A phenylalanine lay exposed on a β-strand of the target, the cold-shock protein of Paenibacillus contaminans. With a tyrosine and a second phenylalanine it formed an aromatic patch ringed by charged side chains, and against this face sat a 120-residue nanobody.

Target sequence: MQKVKPKYTGTVTLYLRNRDYGFIRPDDGEVDVFVHYDDLQMTGIMSLRKGDRVAFDVRQDGKKTRAVNVEVS

Starting nanobody: QVQLQESGGGLVQPGGSLRLSCTASESMVNIVLIGWYRQISGKERELVARITSEGSITDYSDSVKGRFTITRDNTKNTVYLQMNSLKRGDTAVYYCNAWALRGRGAENIWGQGTQVTVSS

Here is the predicted structure of the unmutated complex.
Amino acid sequence: MQKVKPKYTGTVTLYLRNRDYGFIRPDDGEVDVFVHYDDLQMTGIMSLRKGDRVAFDVRQDGKKTRAVNVEVS
Amino acid sequence: QVQLQESGGGLVQPGGSLRLSCTASESMVNIVLIGWYRQISGKERELVARITSEGSITDYSDSVKGRFTITRDNTKNTVYLQMNSLKRGDTAVYYCNAWALRGRGAENIWGQGTQVTVSS
Repeated sequence: MQKVKPKYTGTVTLYLRNRDYGFIRPDDGEVDVFVHYDDLQMTGIMSLRKGDRVAFDVRQDGKKTRAVNVEVS
Repeated sequence: QVQLQESGGGLVQPGGSLRLSCTASESMVNIVLIGWYRQISGKERELVARITSEGSITDYSDSVKGRFTITRDNTKNTVYLQMNSLKRGDTAVYYCNAWALRGRGAENIWGQGTQVTVSS
């Protein structure tokens, strides 16, 4: 069974290791998307750097938004 | 719910200056990234400038570097965009955008926009 790949691609524009969050600029979007370290851990990522290319999904819980299923390319 | 109110737009001649303000309806302690996008007529919104909650990191688009400066005053819940050496190509609606931390996620918030027109 082939693994479903994340829907979006983008570039990390900010990651604050001491705050456990960062932002990803989607290739097709206007505004950067928030990502928390806890969601990075779920896919085995320990940190991000500005300029990293990533694939990700967007989870929306009411008004809250975050990137999930993040994979570094 | 956080609301953002922009002000300071208007008509200015090329080479002139304007200062935009964006005021948040709540304390900015949870606003972790705030800044300005603009929409030039007929184009998609594009990043202009943004600043982190501590003010330690700023990010500018190449088209405004050296001319625009973003600053943050947490005691007034306000972010400023000082726009110098304005060009006709800077004519746009300028929107404030913020990310407010909500636990392990964040809320993205847009202002209503303010028109900047650079014309003789």

All structures and binding outcomes here were computed, and none was measured. Numbering runs sequentially along each chain, not by an antibody scheme. Each mutant was built on the incumbent, the best design up to that point.

## Mutant 1: R50Y

Binder R50, in CDR2, hydrogen-bonded to target T13 and formed a salt bridge with target D32, but lay near the like charge of target R25. R50Y presumably left binding on par with the incumbent, which stayed. The tyrosine hydrogen-bonded to the T13 backbone, and losing an attraction together with a repulsion may have evened out.

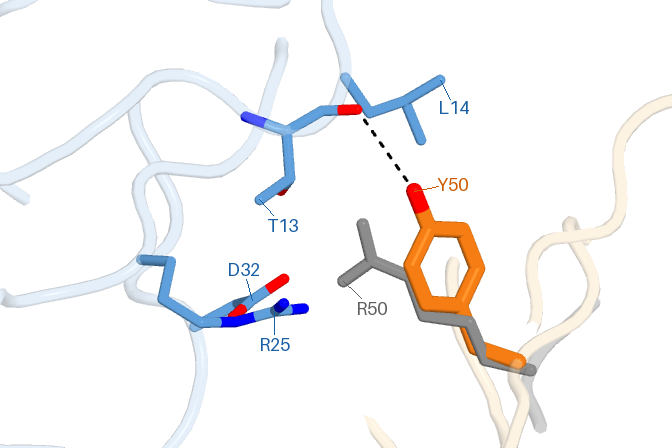
R50Y beside target T13, L14, R25 and D32, with the old side chain gray, the new one orange and the target residues blue. The close-ups each come from a single predicted structure, whose polar contacts are dashed; the description keeps to bonds found in a majority of the models.

## Mutant 2: N108F

Binder N108, in CDR3, only grazed target V31 and K63. With N108F, predicted binding deteriorated, and the substitution was dropped. The ring did rest against V31, so the contacts did not explain the loss.

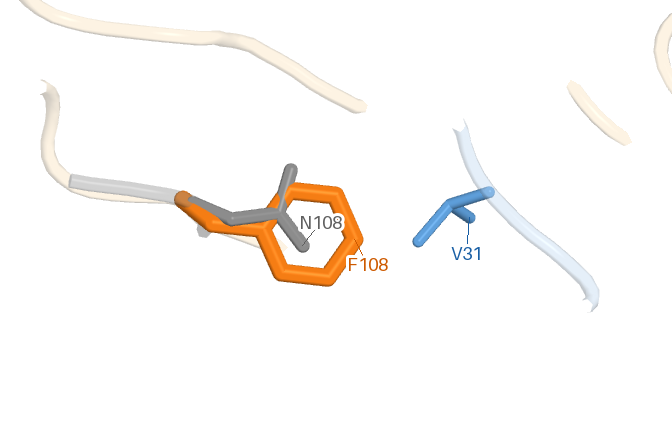
N108F beside target V31.

## Mutant 3: V32L/N97G

Binder V32, in CDR1, lay against target Y21 and F23, while N97, in CDR3, brushed target V31. V32L/N97G impaired modelled binding and was discarded. The leucine additionally reached target F34, and the glycine made no lasting contact. Binder R104 gained a salt bridge to target D39, while binder Q1 lost its hydrogen bond to target K63. Glycine may have loosened the base of CDR3, though either substitution could have been responsible.

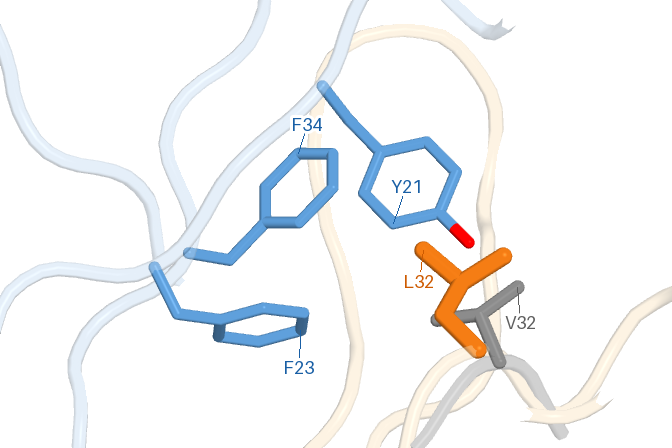
V32L beside target Y21, F23 and F34.

## Mutant 4: G105L/A106N

In CDR3, binder G105 skimmed target F34, T65 and R66, and its neighbour A106 sat on F34 while sharing a main-chain hydrogen bond with T65. Once G105L/A106N was introduced, the nanobody became a far weaker predicted binder, so the incumbent stood. The leucine met target K64, and the asparagine still engaged F34 and the T65 backbone. However, binder V32 came off target F23, and binder W99 lost its hold on target D32. The added bulk probably shifted the nanobody on the sheet.

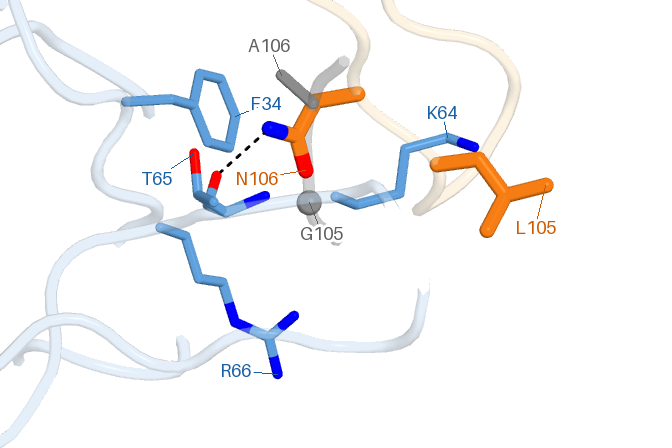
G105L/A106N beside target F34, K64, T65 and R66.

## Mutant 5: R102N

Binder R102, in CDR3, leaned on target K64. R102N was expected to bind about as well as the incumbent and was not kept. The asparagine still touched K64, now joined by binder E107, suggesting that this contact did not require arginine.

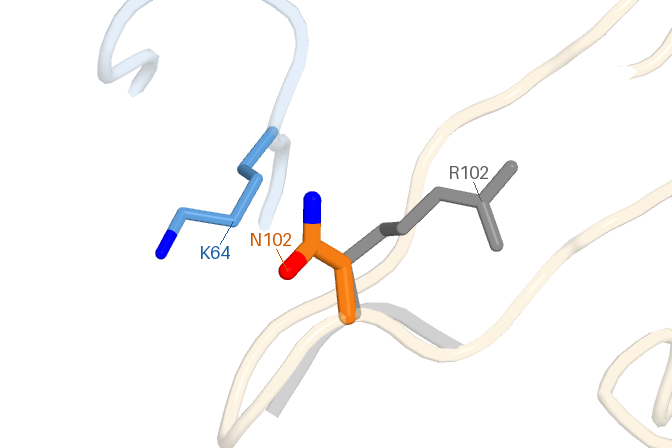
R102N beside target K64.

## Mutant 6: N97S/A106L

Binder N97 lightly touched target V31, and binder A106 lay close against target F34 and the T65 backbone. With N97S/A106L, computed binding deteriorated sharply, and the pair was rejected. No reliable binding pose emerged, leaving no contacts to interpret. Leucine may have been too large for a spot where the two backbones met, but its effect was not separated from the serine's.

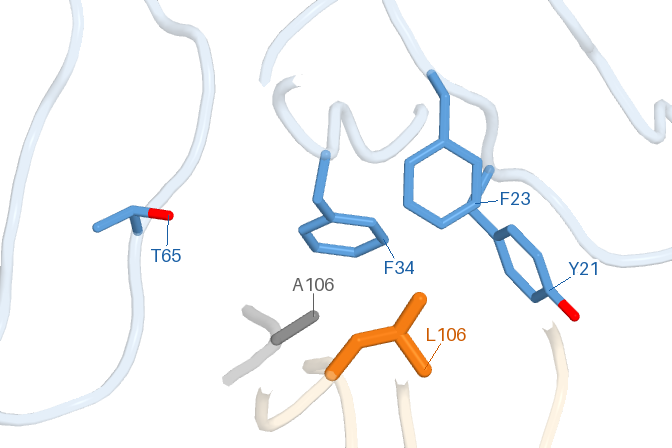
A106L shown with target Y21, F23, F34 and T65.

## Mutant 7: V32P/W99Y

Binder W99, in CDR3, spread across target F23, D32, V33, F34 and T65 and hydrogen-bonded to the D32 backbone; binder V32 touched target Y21 and F23. V32P/W99Y had little effect on predicted binding and was not carried forward. The proline retained only Y21, while the tyrosine kept F23, D32 and the hydrogen bond. Binder R104 switched its salt bridge from target D38 to D39, nearing target R66. The tryptophan's broad footprint therefore looked dispensable in this pairing.

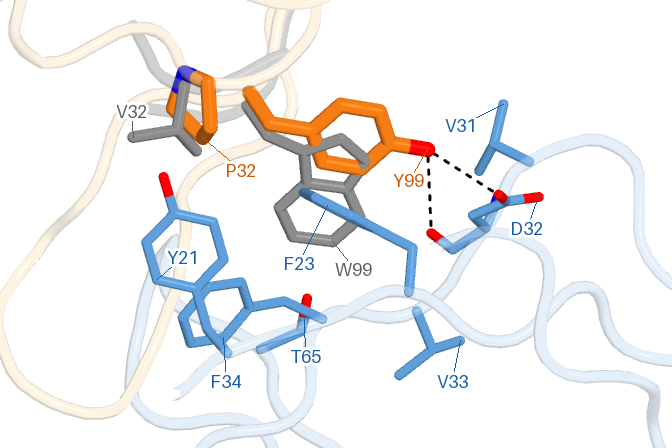
V32P/W99Y beside target Y21, F23, D32, F34 and T65.

## Mutant 8: S53E/R102D

Binder S53, in CDR2, scarcely reached target Y21, and binder R102 rested on target K64. With S53E/R102D in place, the modelled binder was neither tighter nor weaker, and the incumbent remained. The glutamate formed a salt bridge with target R19 and the aspartate stayed on K64, but binder V32 lost target F23. That loss may have offset the ion pair, or an exposed ion pair may simply have been worth little.

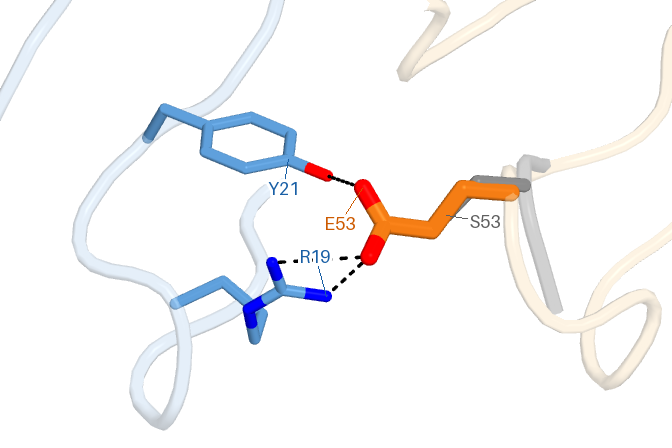
S53E beside target R19 and Y21.

## Mutant 9: V32W/W99Y

Binder V32 and W99 shared target F23, with the valine also covering target Y21. V32W/W99Y presumably made binding far inferior to the incumbent's, and it was set aside. The new tryptophan lay on target R19 and Y21, off F23, while the tyrosine behaved as in mutant 7. Those two mutants differed only at position 32, pointing to the tryptophan. Since proline had also given up F23, excess bulk seemed the likelier cause.

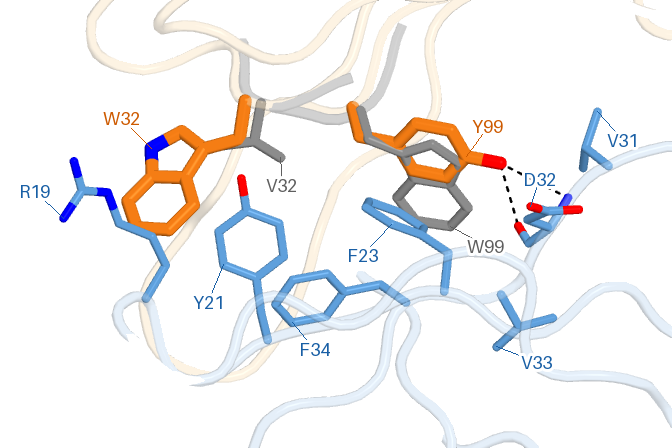
V32W/W99Y beside target R19, Y21, F23, D32 and F34.

## Mutant 10: V32I

Binder V32, seated on target Y21 and F23, was now changed alone. With V32I, predicted binding improved, and this mutant became the incumbent. The isoleucine kept both rings and added target F34. One extra carbon probably filled space over the aromatic patch while preserving valine's β-branch. Leucine had reached the same rings in mutant 3, so either its shape or the accompanying N97G had made the difference.

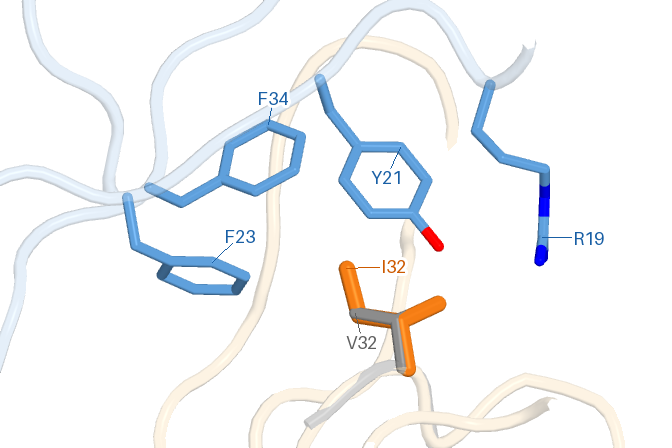
V32I beside target R19, Y21, F23 and F34.

## Mutant 11: R50E/L101M

Binder R50 paired with target D32 and bonded to target T13, while L101, in CDR3, covered target F34. R50E/L101M impaired computed binding, and neither substitution was retained. The glutamate formed a salt bridge with target R25 but sat near the like charge of D32; the methionine touched target Y21 as well as F34. Repulsion from D32 or methionine's greater flexibility could have outweighed the new contacts.

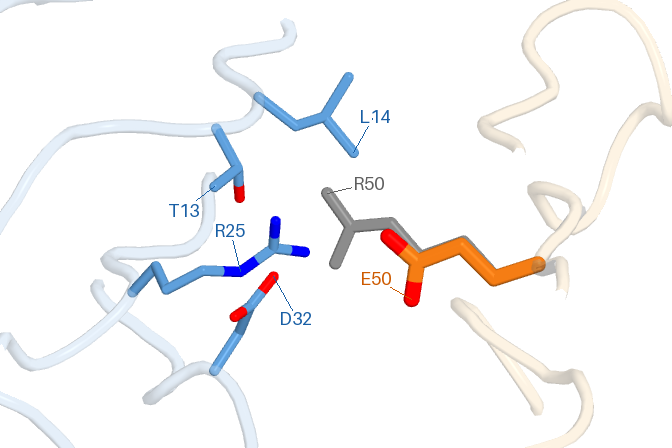
R50E beside target T13, L14, R25 and D32.

## Mutant 12: L33R/W99Q

Binder L33, in CDR1, lay on target F23, which also belonged to the wide footprint of binder W99. Once L33R/W99Q was introduced, the nanobody was predicted to bind more weakly, and the incumbent held. The arginine touched target L14 and F23, paired with target D32 and hydrogen-bonded to target T13, a bond that binder R50 lost. The glutamine kept F23 and the bond to the D32 backbone. The two arginines may have competed for the same partners.

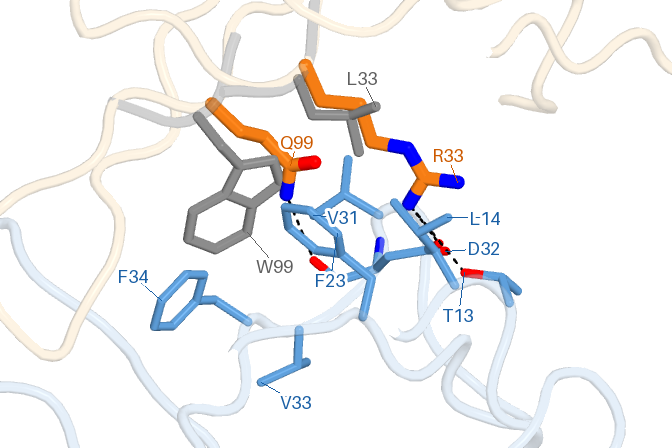
L33R/W99Q beside target T13, L14, F23, D32 and F34.

## Mutant 13: W99Q/A106T

Binder W99 spanned the sheet from target F23 to T65, and binder A106 adjoined target F34 and T65. W99Q/A106T presumably made a superior binder, and both substitutions joined V32I in the incumbent. The glutamine again held F23 and the target D32 backbone, while the threonine preserved the F34 contact and the main-chain bond to T65. Binder R104 traded its salt bridge with target D38 for one with D39, close to target R66. A slimmer residue at 99 may have complemented a slightly larger one at 106, but neither was tested alone.

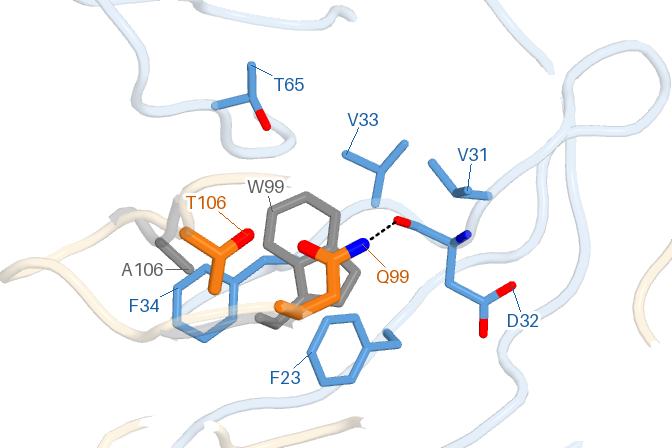
W99Q/A106T beside target F23, D32, F34 and T65.

## Mutant 14: R102V

Binder R102 still lay along target K64. With R102V, modelled binding persisted essentially unchanged, so the arginine stayed. Valine touched K64 too, again suggesting a tolerant position. A salt bridge appeared between binder D59 and target R25 without evident benefit.

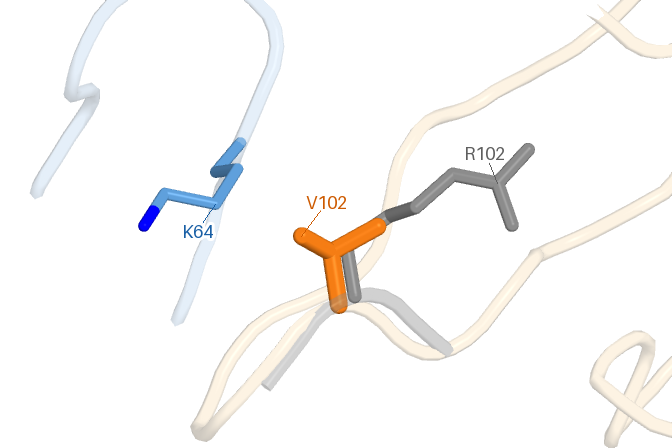
R102V beside target K64.

## Mutant 15: I32T/R102E

Binder I32 bridged target Y21, F23 and F34, and binder R102 contacted target K64. I32T/R102E impaired predicted binding and was dropped. The threonine no longer reached F34, while the glutamate remained on K64. Given the tolerance seen at 102, the smaller, more polar residue at 32 was the likelier cause.

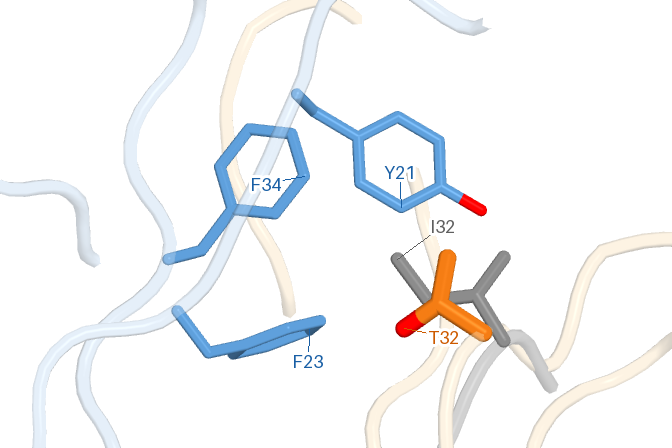
I32T beside target Y21, F23 and F34.

## Mutant 16: R50S/I57T

In CDR2, binder R50 engaged target T13 and D32, and binder I57 rested on target L14. Once R50S/I57T was introduced, the nanobody became a tighter predicted binder and the new incumbent. The serine only brushed target R25, the threonine had no steady partner, and binder D59 formed a salt bridge with R25. Removing a long cation near R25 may have helped. Yet the same bridge had brought no gain in mutant 14, so the contacts did not fully explain the result.

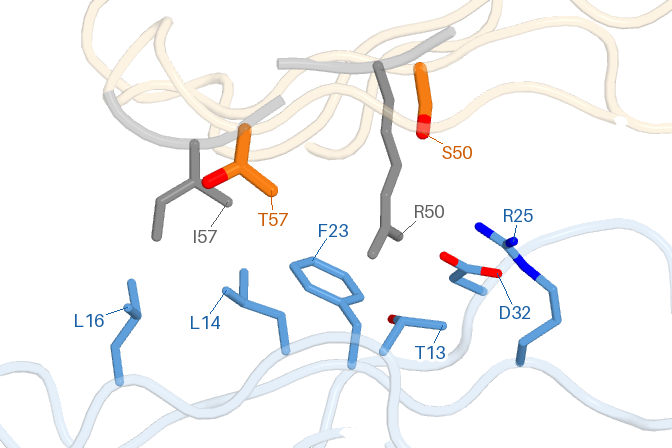
R50S/I57T beside target T13, L14, R25 and D32.

## The final design

The best design carried V32I/R50S/I57T/W99Q/A106T. It had a confidently modelled interface and was predicted to bind far better than the starting nanobody.

Final nanobody: QVQLQESGGGLVQPGGSLRLSCTASESMVNIILIGWYRQISGKERELVASITSEGSTTDYSDSVKGRFTITRDNTKNTVYLQMNSLKRGDTAVYYCNAQALRGRGTENIWGQGTQVTVSS

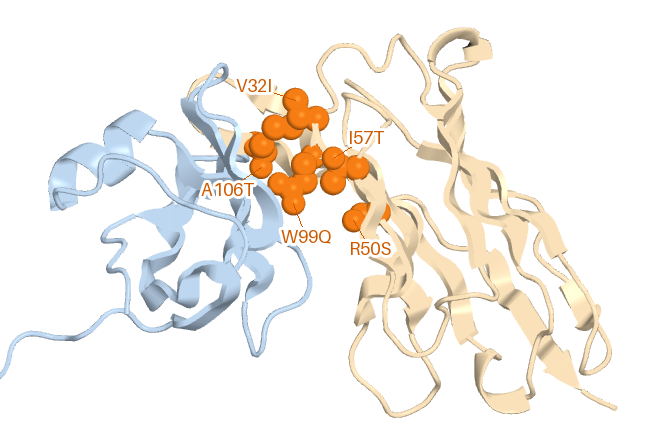
The final complex, with the target pale blue, the binder pale orange and the side chains that differ from the start as orange spheres.

## What the target wanted

The predictions favored medium-sized aliphatic side chains over target Y21, F23 and F34. Isoleucine at binder position 32 was the only gain traced to a single substitution, and binder L33 and L101 completed the cover. CDR3 held the target backbone, with binder Q99 bonded to target D32 and a compact T106 to target T65; that pair did better than tryptophan and alanine. Around the rim, binder R45, D59 and R104 met the opposite charges of target E30, R25 and D39. Small polar residues were favored jointly at binder positions 50 and 57, while 102 accepted varied chemistry.

The predictions disfavored tryptophan at binder position 32 and phenylalanine at 108. From paired substitutions only, they also argued against threonine at 32, bulk at 105 and 106, replacing N97, and placing arginine at 33 or glutamate at 50. Overall, they favored a close fit on the aromatic patch over merely adding contacts or salt bridges.